A protein face rich in arginine and lysine, with a patch of hydrophobic side chains among them, poses a double problem. A binder has to cover the nonpolar surface while satisfying flexible charged groups that are already comfortable in water. Our example is a four helix bundle protein from Campylobacterales, paired with an 80-residue minibinder. Every structure and outcome here comes from computation, and none from experiment.

Target sequence: MGVSKEENSKRLRYIRLLGRFISGIIAWLSKADHPTKEQYDQKVDMNFRFLEKNEAVKLYKDEYTELEALGQKILDFRAGDETIETIKEELFYAQNQLEKRINARRYKKSKHDNHANDGW

Starting binder: SSELVELARRLRRLFGIDDDGQFDLFADVVEEDDFDVEDLEMFMKSFKNDHNLSEEELRRLEEVKEKMERIVRRRERRRQ

The two are predicted to dock like this:
């Protein structure tokens, strides 16, 4: 019983939307003029409300579970007392690390797939 | 709903929205026909807070919001 085409489409859609949730919050933090913790909480709640309308699916690849962890970190800051400065620092760092891992995997995969250009 | 999707595209064009995660989440909910008037109100309030809109831009935004709201209310009557 392999993964059906419908199940795979749901997984890819959920991954895309989870990415939009994360990027939306982080972009807002980057651009907002003196954001407050209350504004952070409201922004996260609103965007999460829209994400929640979609059926969550189990993610298995390491890069996708790291994406879920980053999304959960954004949600966890709502209940905490961290300053906006701390939240920005932690989220920007985590996003940068995740992007580096994803890009490294894509580079290795692309180089492997394109060995026809090795010129050997 | 093709009408709602077209209205969301109009918002994107009117305000030059390009790579925006919050808008893309909203657009997805619009495509799935899975939002109500409260969702629309919350989105529009957030959109106004995120942008420094002129009186003209606010007027255009309210026109789109009213059209979207009318469509959503019409659909809810049909489902009853």
């Amino acid at each position: 019983m392999g993964v059906s085409k419908e199940e795979n489409s749901k997984r890819l859609r959920y991954i895309r939307l989870l990415g939009r949730f994360i990027s939306g919050i982080i972009a807002w933090l980057s651009k907002a003029d003196h954001p407050t913790k209350e504004q952070y909480d409201q922004k996260v709640d609103m965007n999460f409300r829209f994400l929640e309308k979609n059926e969550a699916v189990k993610l298995y690849k390491d890069e996708y579970t790291e994406l879920e962890a980053l999304g959960q970190k954004i949600l966890d800051f709502r209940a905490g007392d961290e300053t906006i400065e701390t939240i920005k620092e932690e989220l920007f760092y985590a996003q940068n690390q995740l992007e580096k891992r994803i890009n490294a995997r894509r580079y290795k995969k692309s180089k492997h797939d394109n060995h026809a250009n090795d010129g050997w | 709903s093709s009408e709602l999707v077209e209205l969301a595209r109009r918002l994107r064009r009117l305000f030059g929205i390009d790579d925006d995660g919050q808008f893309d989440l909203f657009a997805d909910v619009v495509e799935e026909d899975d939002f109500d008037v409260e969702d629309l109100e919350m989105f529009m309030k957030s959109f106004k807070n995120d942008h420094n809109l002129s009186e003209e831009e606010l007027r255009r935004l309210e026109e789109v919001k009213e059209k979207m709201e009318r469509i959503v209310r019409r659909r809810e009557r049909r489902r009853q």

The binder's second and third helices, and the loop between them, face the target. Mutations are always in the binder, and each mutant is built on and compared with the best design so far.

## Mutant 1: F35G

F35, in the loop, only grazes target K53. With glycine there, predicted affinity falls sharply, and no reliable binding pose emerges. So faint a contact cannot explain the loss, but the ring may support the loop, which glycine would loosen.

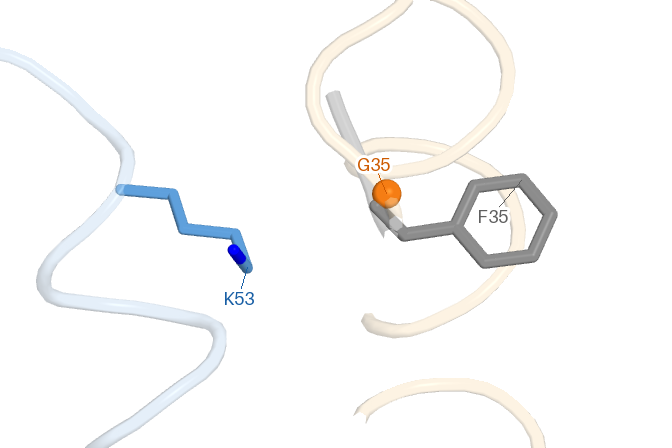
F35G overlaid on the earlier pose near target K53, with the old side chain gray, the new one orange and target residues blue. These views use one predicted model apiece and draw its polar contacts as dashes; only those that persist from model to model count as bonds in the text.

## Mutant 2: Q22H and M42W

Q22, in helix 2, hydrogen bonds to target K43 and N47 and packs against M46 and N47. M42, in helix 3, lies against target M46 and R49. The pair is predicted to be severely damaging, leaving the complex poorly defined. Rigid rings may fit badly where flexible chains sat, though either mutation could be responsible.

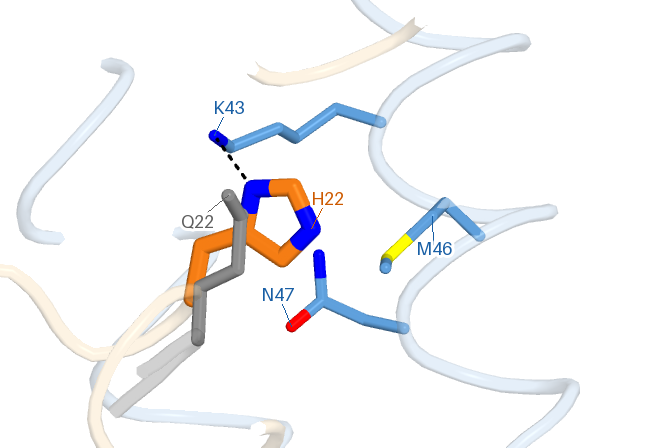
Q22H beside target K43, M46 and N47.

## Mutant 3: F35Y

Tyrosine adds a hydroxyl to the loop ring that brushes target K53. This is predicted to impair binding greatly, and the binder finds no dependable placement. The contacts offer no explanation.

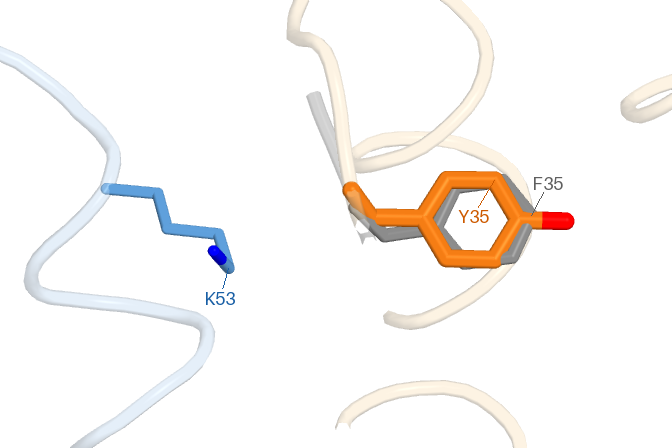
F35Y superimposed on the earlier pose, with target K53.

## Mutant 4: D39G

D39, in helix 3, forms salt bridges with target R49 and K53 and packs against F50 and K53. Predicted affinity falls steeply with glycine, and the pose becomes uncertain. Losing a well-placed carboxylate is the likely cause, and glycine may also weaken the helix.

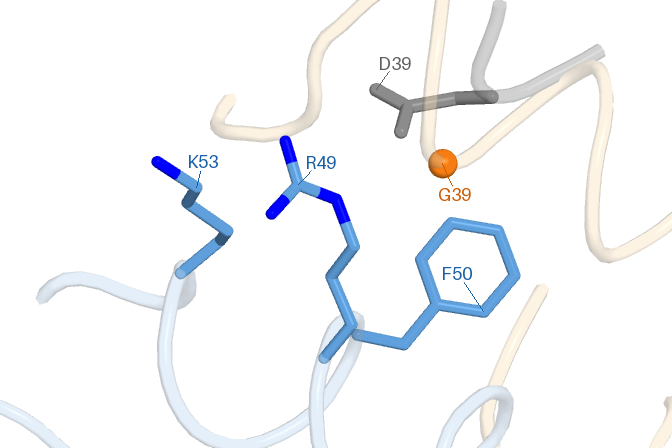
D39G with target R49, F50 and K53.

## Mutant 5: D28E

D28, in helix 2, pairs with target R13 and R16 and touches L17. Lengthening it is predicted to be advantageous, and D28E is carried forward. E28 forms salt bridges with target R16 and R20 and packs against L17 and R20. The extra methylene probably lets the same charge reach further across the arginine cluster.

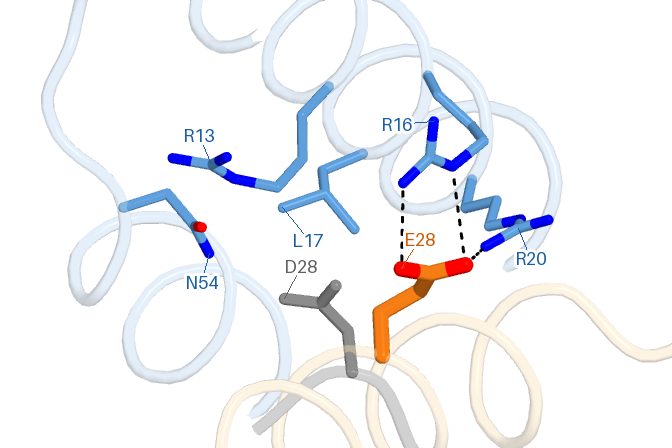
D28E among target R13, R16, L17, R20 and N54.

## Mutant 6: D19N and F43Y

D19, in a loop, has only marginal contact with target K31, while F43, in helix 3, rests on target F50. Predicted affinity rises, and both mutations are kept.

N19 makes no lasting target contact, whereas Y43 covers target M46 as well as F50. Elsewhere, binder Q22 trades target K43 and M46 for G24, and binder E32 gives up packing on target R13 to gain contact with K53 and a hydrogen bond to N54. Broader aromatic packing may help, but neither mutation is tested alone.

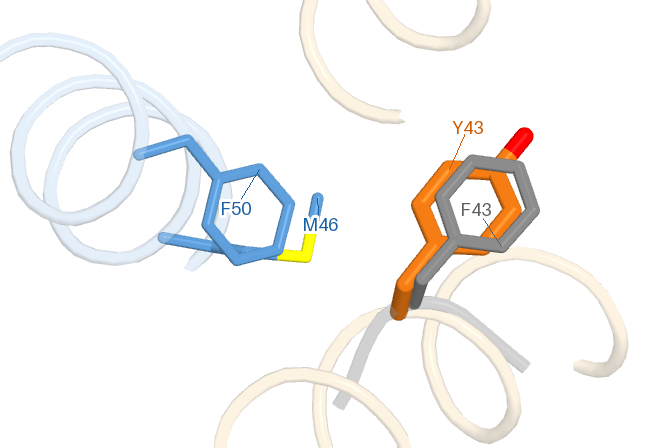
F43Y against target M46 and F50.

## Mutant 7: Q22R

Q22 now packs against target G24 and N47 and hydrogen bonds to N47. Arginine is predicted to be highly damaging, with no convincing pose. A longer, positive side chain plausibly cannot reproduce the amide's fit on this already basic face.

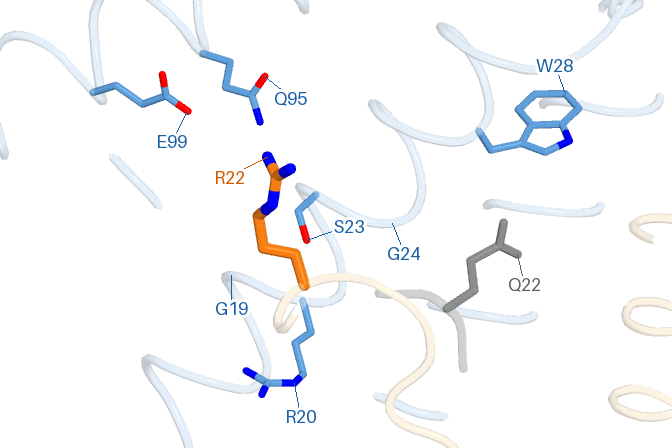
Q22R overlaid on the earlier pose, with target G19, R20, S23, G24, W28, Q95 and E99.

## Mutant 8: F35Y

Tyrosine is tried in the updated design, where F35 still just reaches target K53. Predicted affinity falls a long way. Y35 makes equally faint contact, but binder Q22 loses target G24 and swaps its hydrogen bond from N47 to K43, while binder E32 leaves target K53. The effect seems indirect, perhaps passing through the loop's shape.

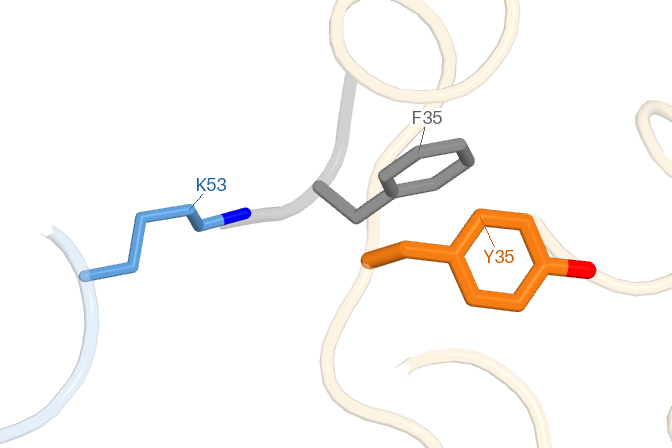
F35Y next to target K53.

## Mutant 9: D24T and D39M

D24, in helix 2, packs and forms a salt bridge with target R20, and D39 bridges target R49 and K53. Together the mutations are predicted to impair binding severely, and no clear pose remains. Removing acids from a basic site is a likely cause, consistent with D39G, although their separate shares are unknown.

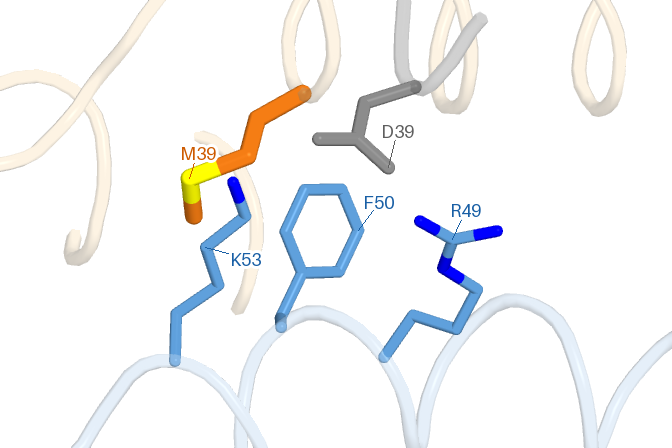
D39M beside target R49, F50 and K53.

## Mutant 10: V29A

V29, in helix 2, sits against target F50 and K53. Alanine is predicted to be damaging, though less so than the earlier losses. A29 touches the same residues, presumably covering them less fully. Binder Q22 also exchanges target G24 for a hydrogen bond to K43, and binder E32 loses target K53 and N54.

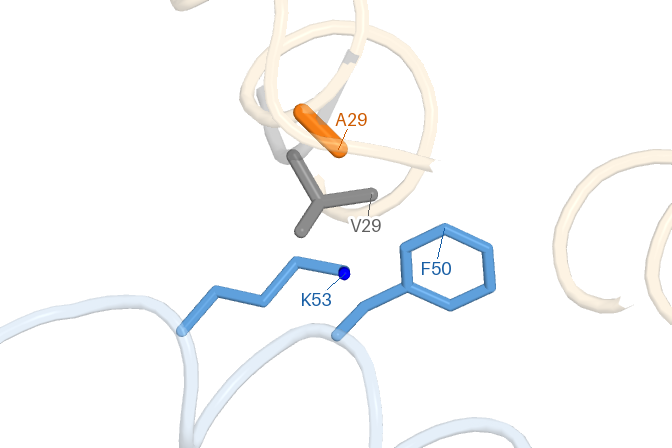
V29A against target F50 and K53.

## Mutant 11: Q22A

Alanine strips away the amide that hydrogen bonds to target N47, along with most of the chain lying against G24 and N47. Predicted affinity falls drastically, and the placement becomes unreliable. Excess bulk is evidently not the only problem at this position, and the amide itself probably matters.

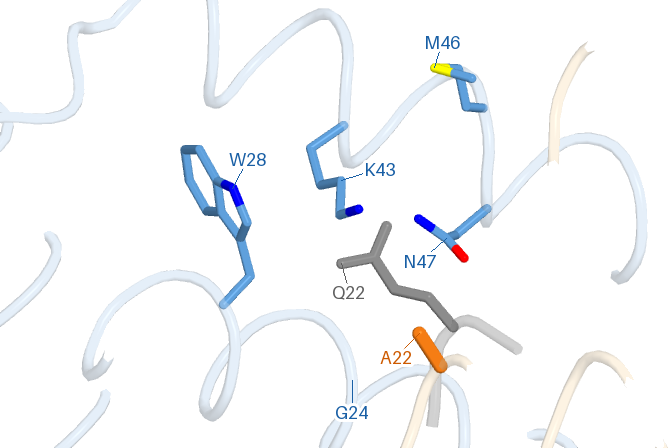
Q22A with target G24, W28, K43, M46 and N47.

## Mutant 12: Y43K

Binder Y43 covers target M46 and F50. Lysine is predicted to do great damage, and no trustworthy pose results. It probably fails to replace a broad ring on this nonpolar patch, and it brings positive charge to a basic face.

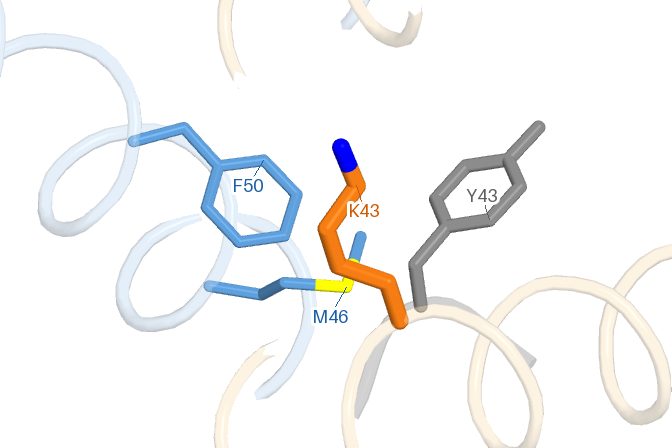
Y43K superimposed on the earlier pose, with target M46 and F50.

## Mutant 13: D24E

D24 lies against target R20 and pairs with its charge. Glutamate is predicted to improve binding, so it joins the best design so far. E24 still packs against R20, but a backbone hydrogen bond replaces the salt bridge, and binder E32 loses its bond to target N54. These contacts do not obviously explain the gain, though glutamate generally suits helices better than aspartate.

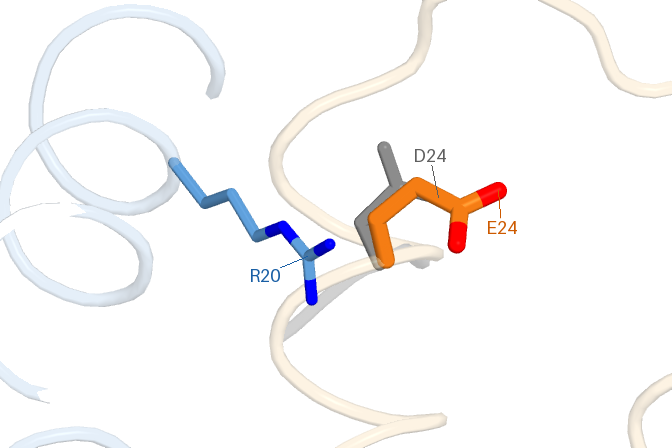
D24E alongside target R20.

## Mutant 14: D50I

Binder D50, in helix 3, hydrogen bonds to target W28 and forms a salt bridge with K43. With isoleucine, predicted affinity falls heavily and the pose is unresolved. A hydrocarbon side chain can supply neither interaction, which likely accounts for the loss.

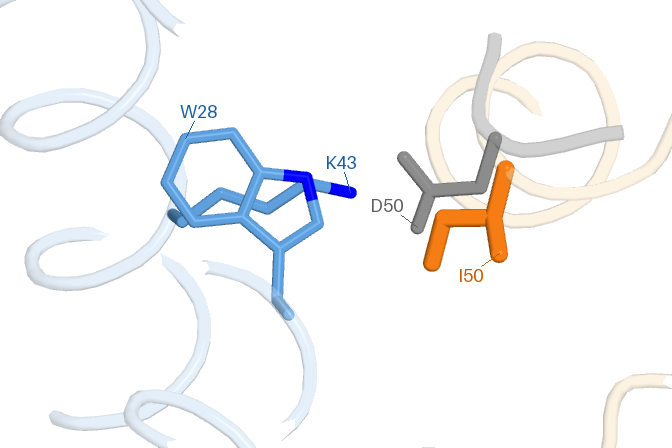
D50I overlaid on the earlier pose, with target W28 and K43.

## Mutant 15: Q22L

Leucine puts a nonpolar group of similar size where Q22 touches target G24 and hydrogen bonds to N47. The change is predicted to be strongly damaging. L22 packs against target G24, I25 and N47, but the hydrogen bond is gone. Binder V29 gains target L17, while binder E28, F35 and D36 lose interactions with target R13, K53 and R49, respectively. Extra packing apparently cannot replace the amide.

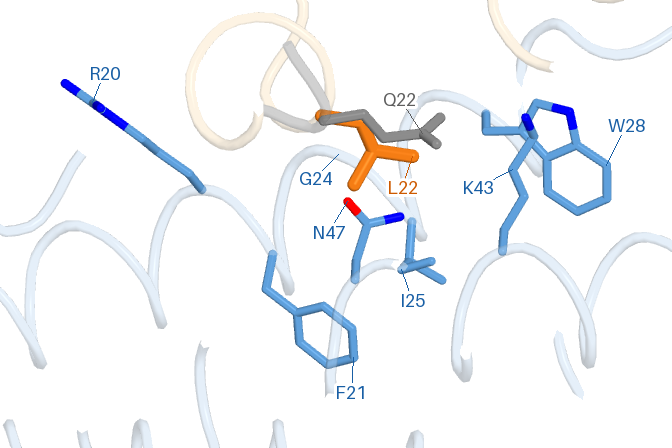
Q22L among target R20, F21, G24, I25, W28, K43 and N47.

## Mutant 16: F35P and M42R

F35 now packs against target K53, and M42 against target M46 and R49. Predicted affinity falls sharply, leaving no credible pose. Proline may distort the loop, and arginine may repel target R49, but the effects cannot be separated.

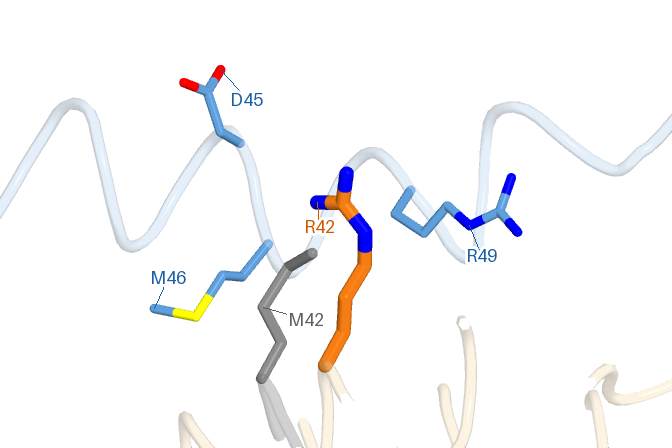
M42R near target D45, M46 and R49.

## Mutant 17: Q22S and L25F

Q22 hydrogen bonds to target N47, while L25, a turn along helix 2, nestles against target L17, F21, N47 and F50. The combination is predicted to impair binding greatly.

The pose shifts. S22 only skims the target, and F25 touches target R20, F21 and N47 but not L17 or F50. Binder F26 also leaves target F50, and new salt bridges from binder E24 and D34 do not compensate. Serine may be too short, phenylalanine too bulky, or both.

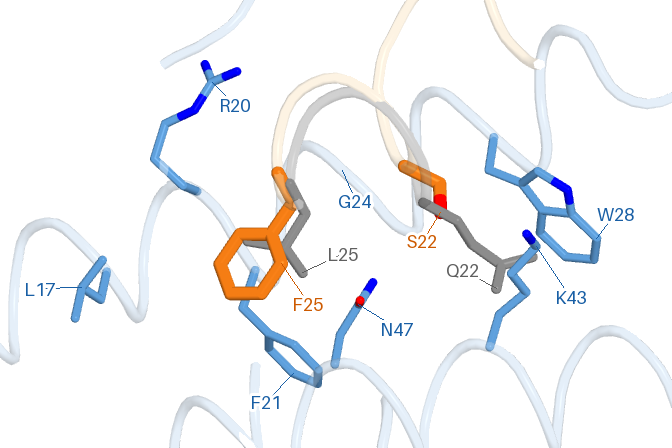
L25F and Q22S, with the old binder laid onto the new pose, near target L17, R20, F21, G24, W28, K43 and N47.

## Mutant 18: E38K and Y43V

In helix 3, E38 forms a salt bridge with target R49, and Y43 lies across target M46 and F50. These mutations are predicted to be very damaging, and the pose is again uncertain. Charge reversal and loss of the ring could each contribute.

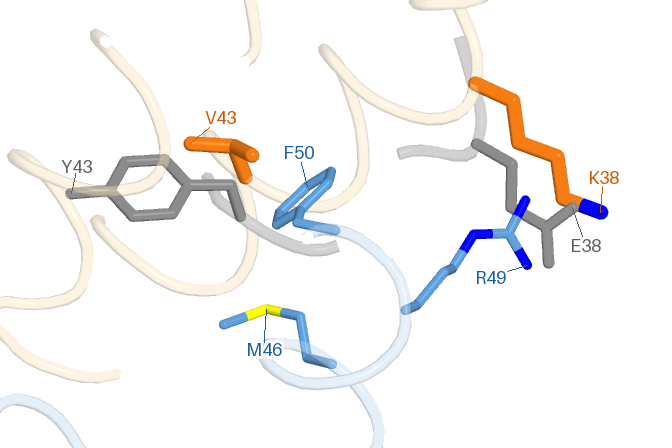
Y43V and E38K with target M46, R49 and F50.

## What this target wants

The best design overall is mutant 13, carrying D19N, D24E, D28E and F43Y. Its interface is confidently modelled, and its predicted binding is much stronger than that of the starting design.

Final binder: SSELVELARRLRRLFGIDNDGQFELFAEVVEEDDFDVEDLEMYMKSFKNDHNLSEEELRRLEEVKEKMERIVRRRERRRQ

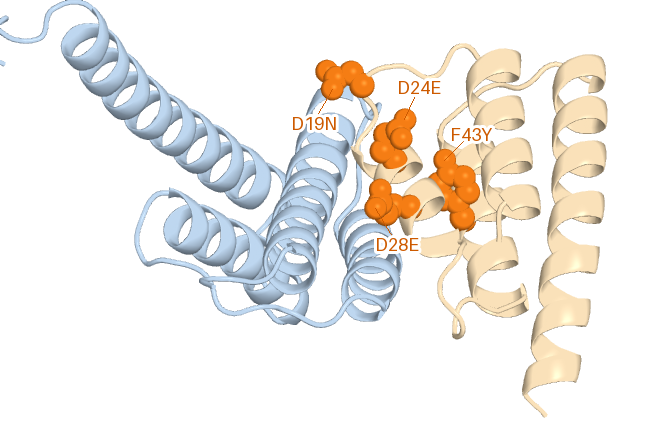
The final complex, with the target pale blue, the binder pale orange and side chains that differ from the start as orange spheres.

The predictions favor a hydrophobic center ringed by acids. Binder L25, F26, V29, M42 and Y43 cover target L17, F21, M46 and F50, with valine preferred to alanine at 29 and an aromatic ring favored at 43. Around them, binder E24 and E28 meet the arginines of target R13 to R20, with glutamate preferred to aspartate at both positions. Binder E38 and D39 pair with target R49, D39 also with K53, and binder D50 engages target K43 and W28.

The predictions also favor keeping glutamine at binder position 22, facing target N47, and phenylalanine at 35, despite its modest contact. They argue against adding positive charge at the interface, replacing paired acids with uncharged residues, and shrinking the side chains that cover target F50.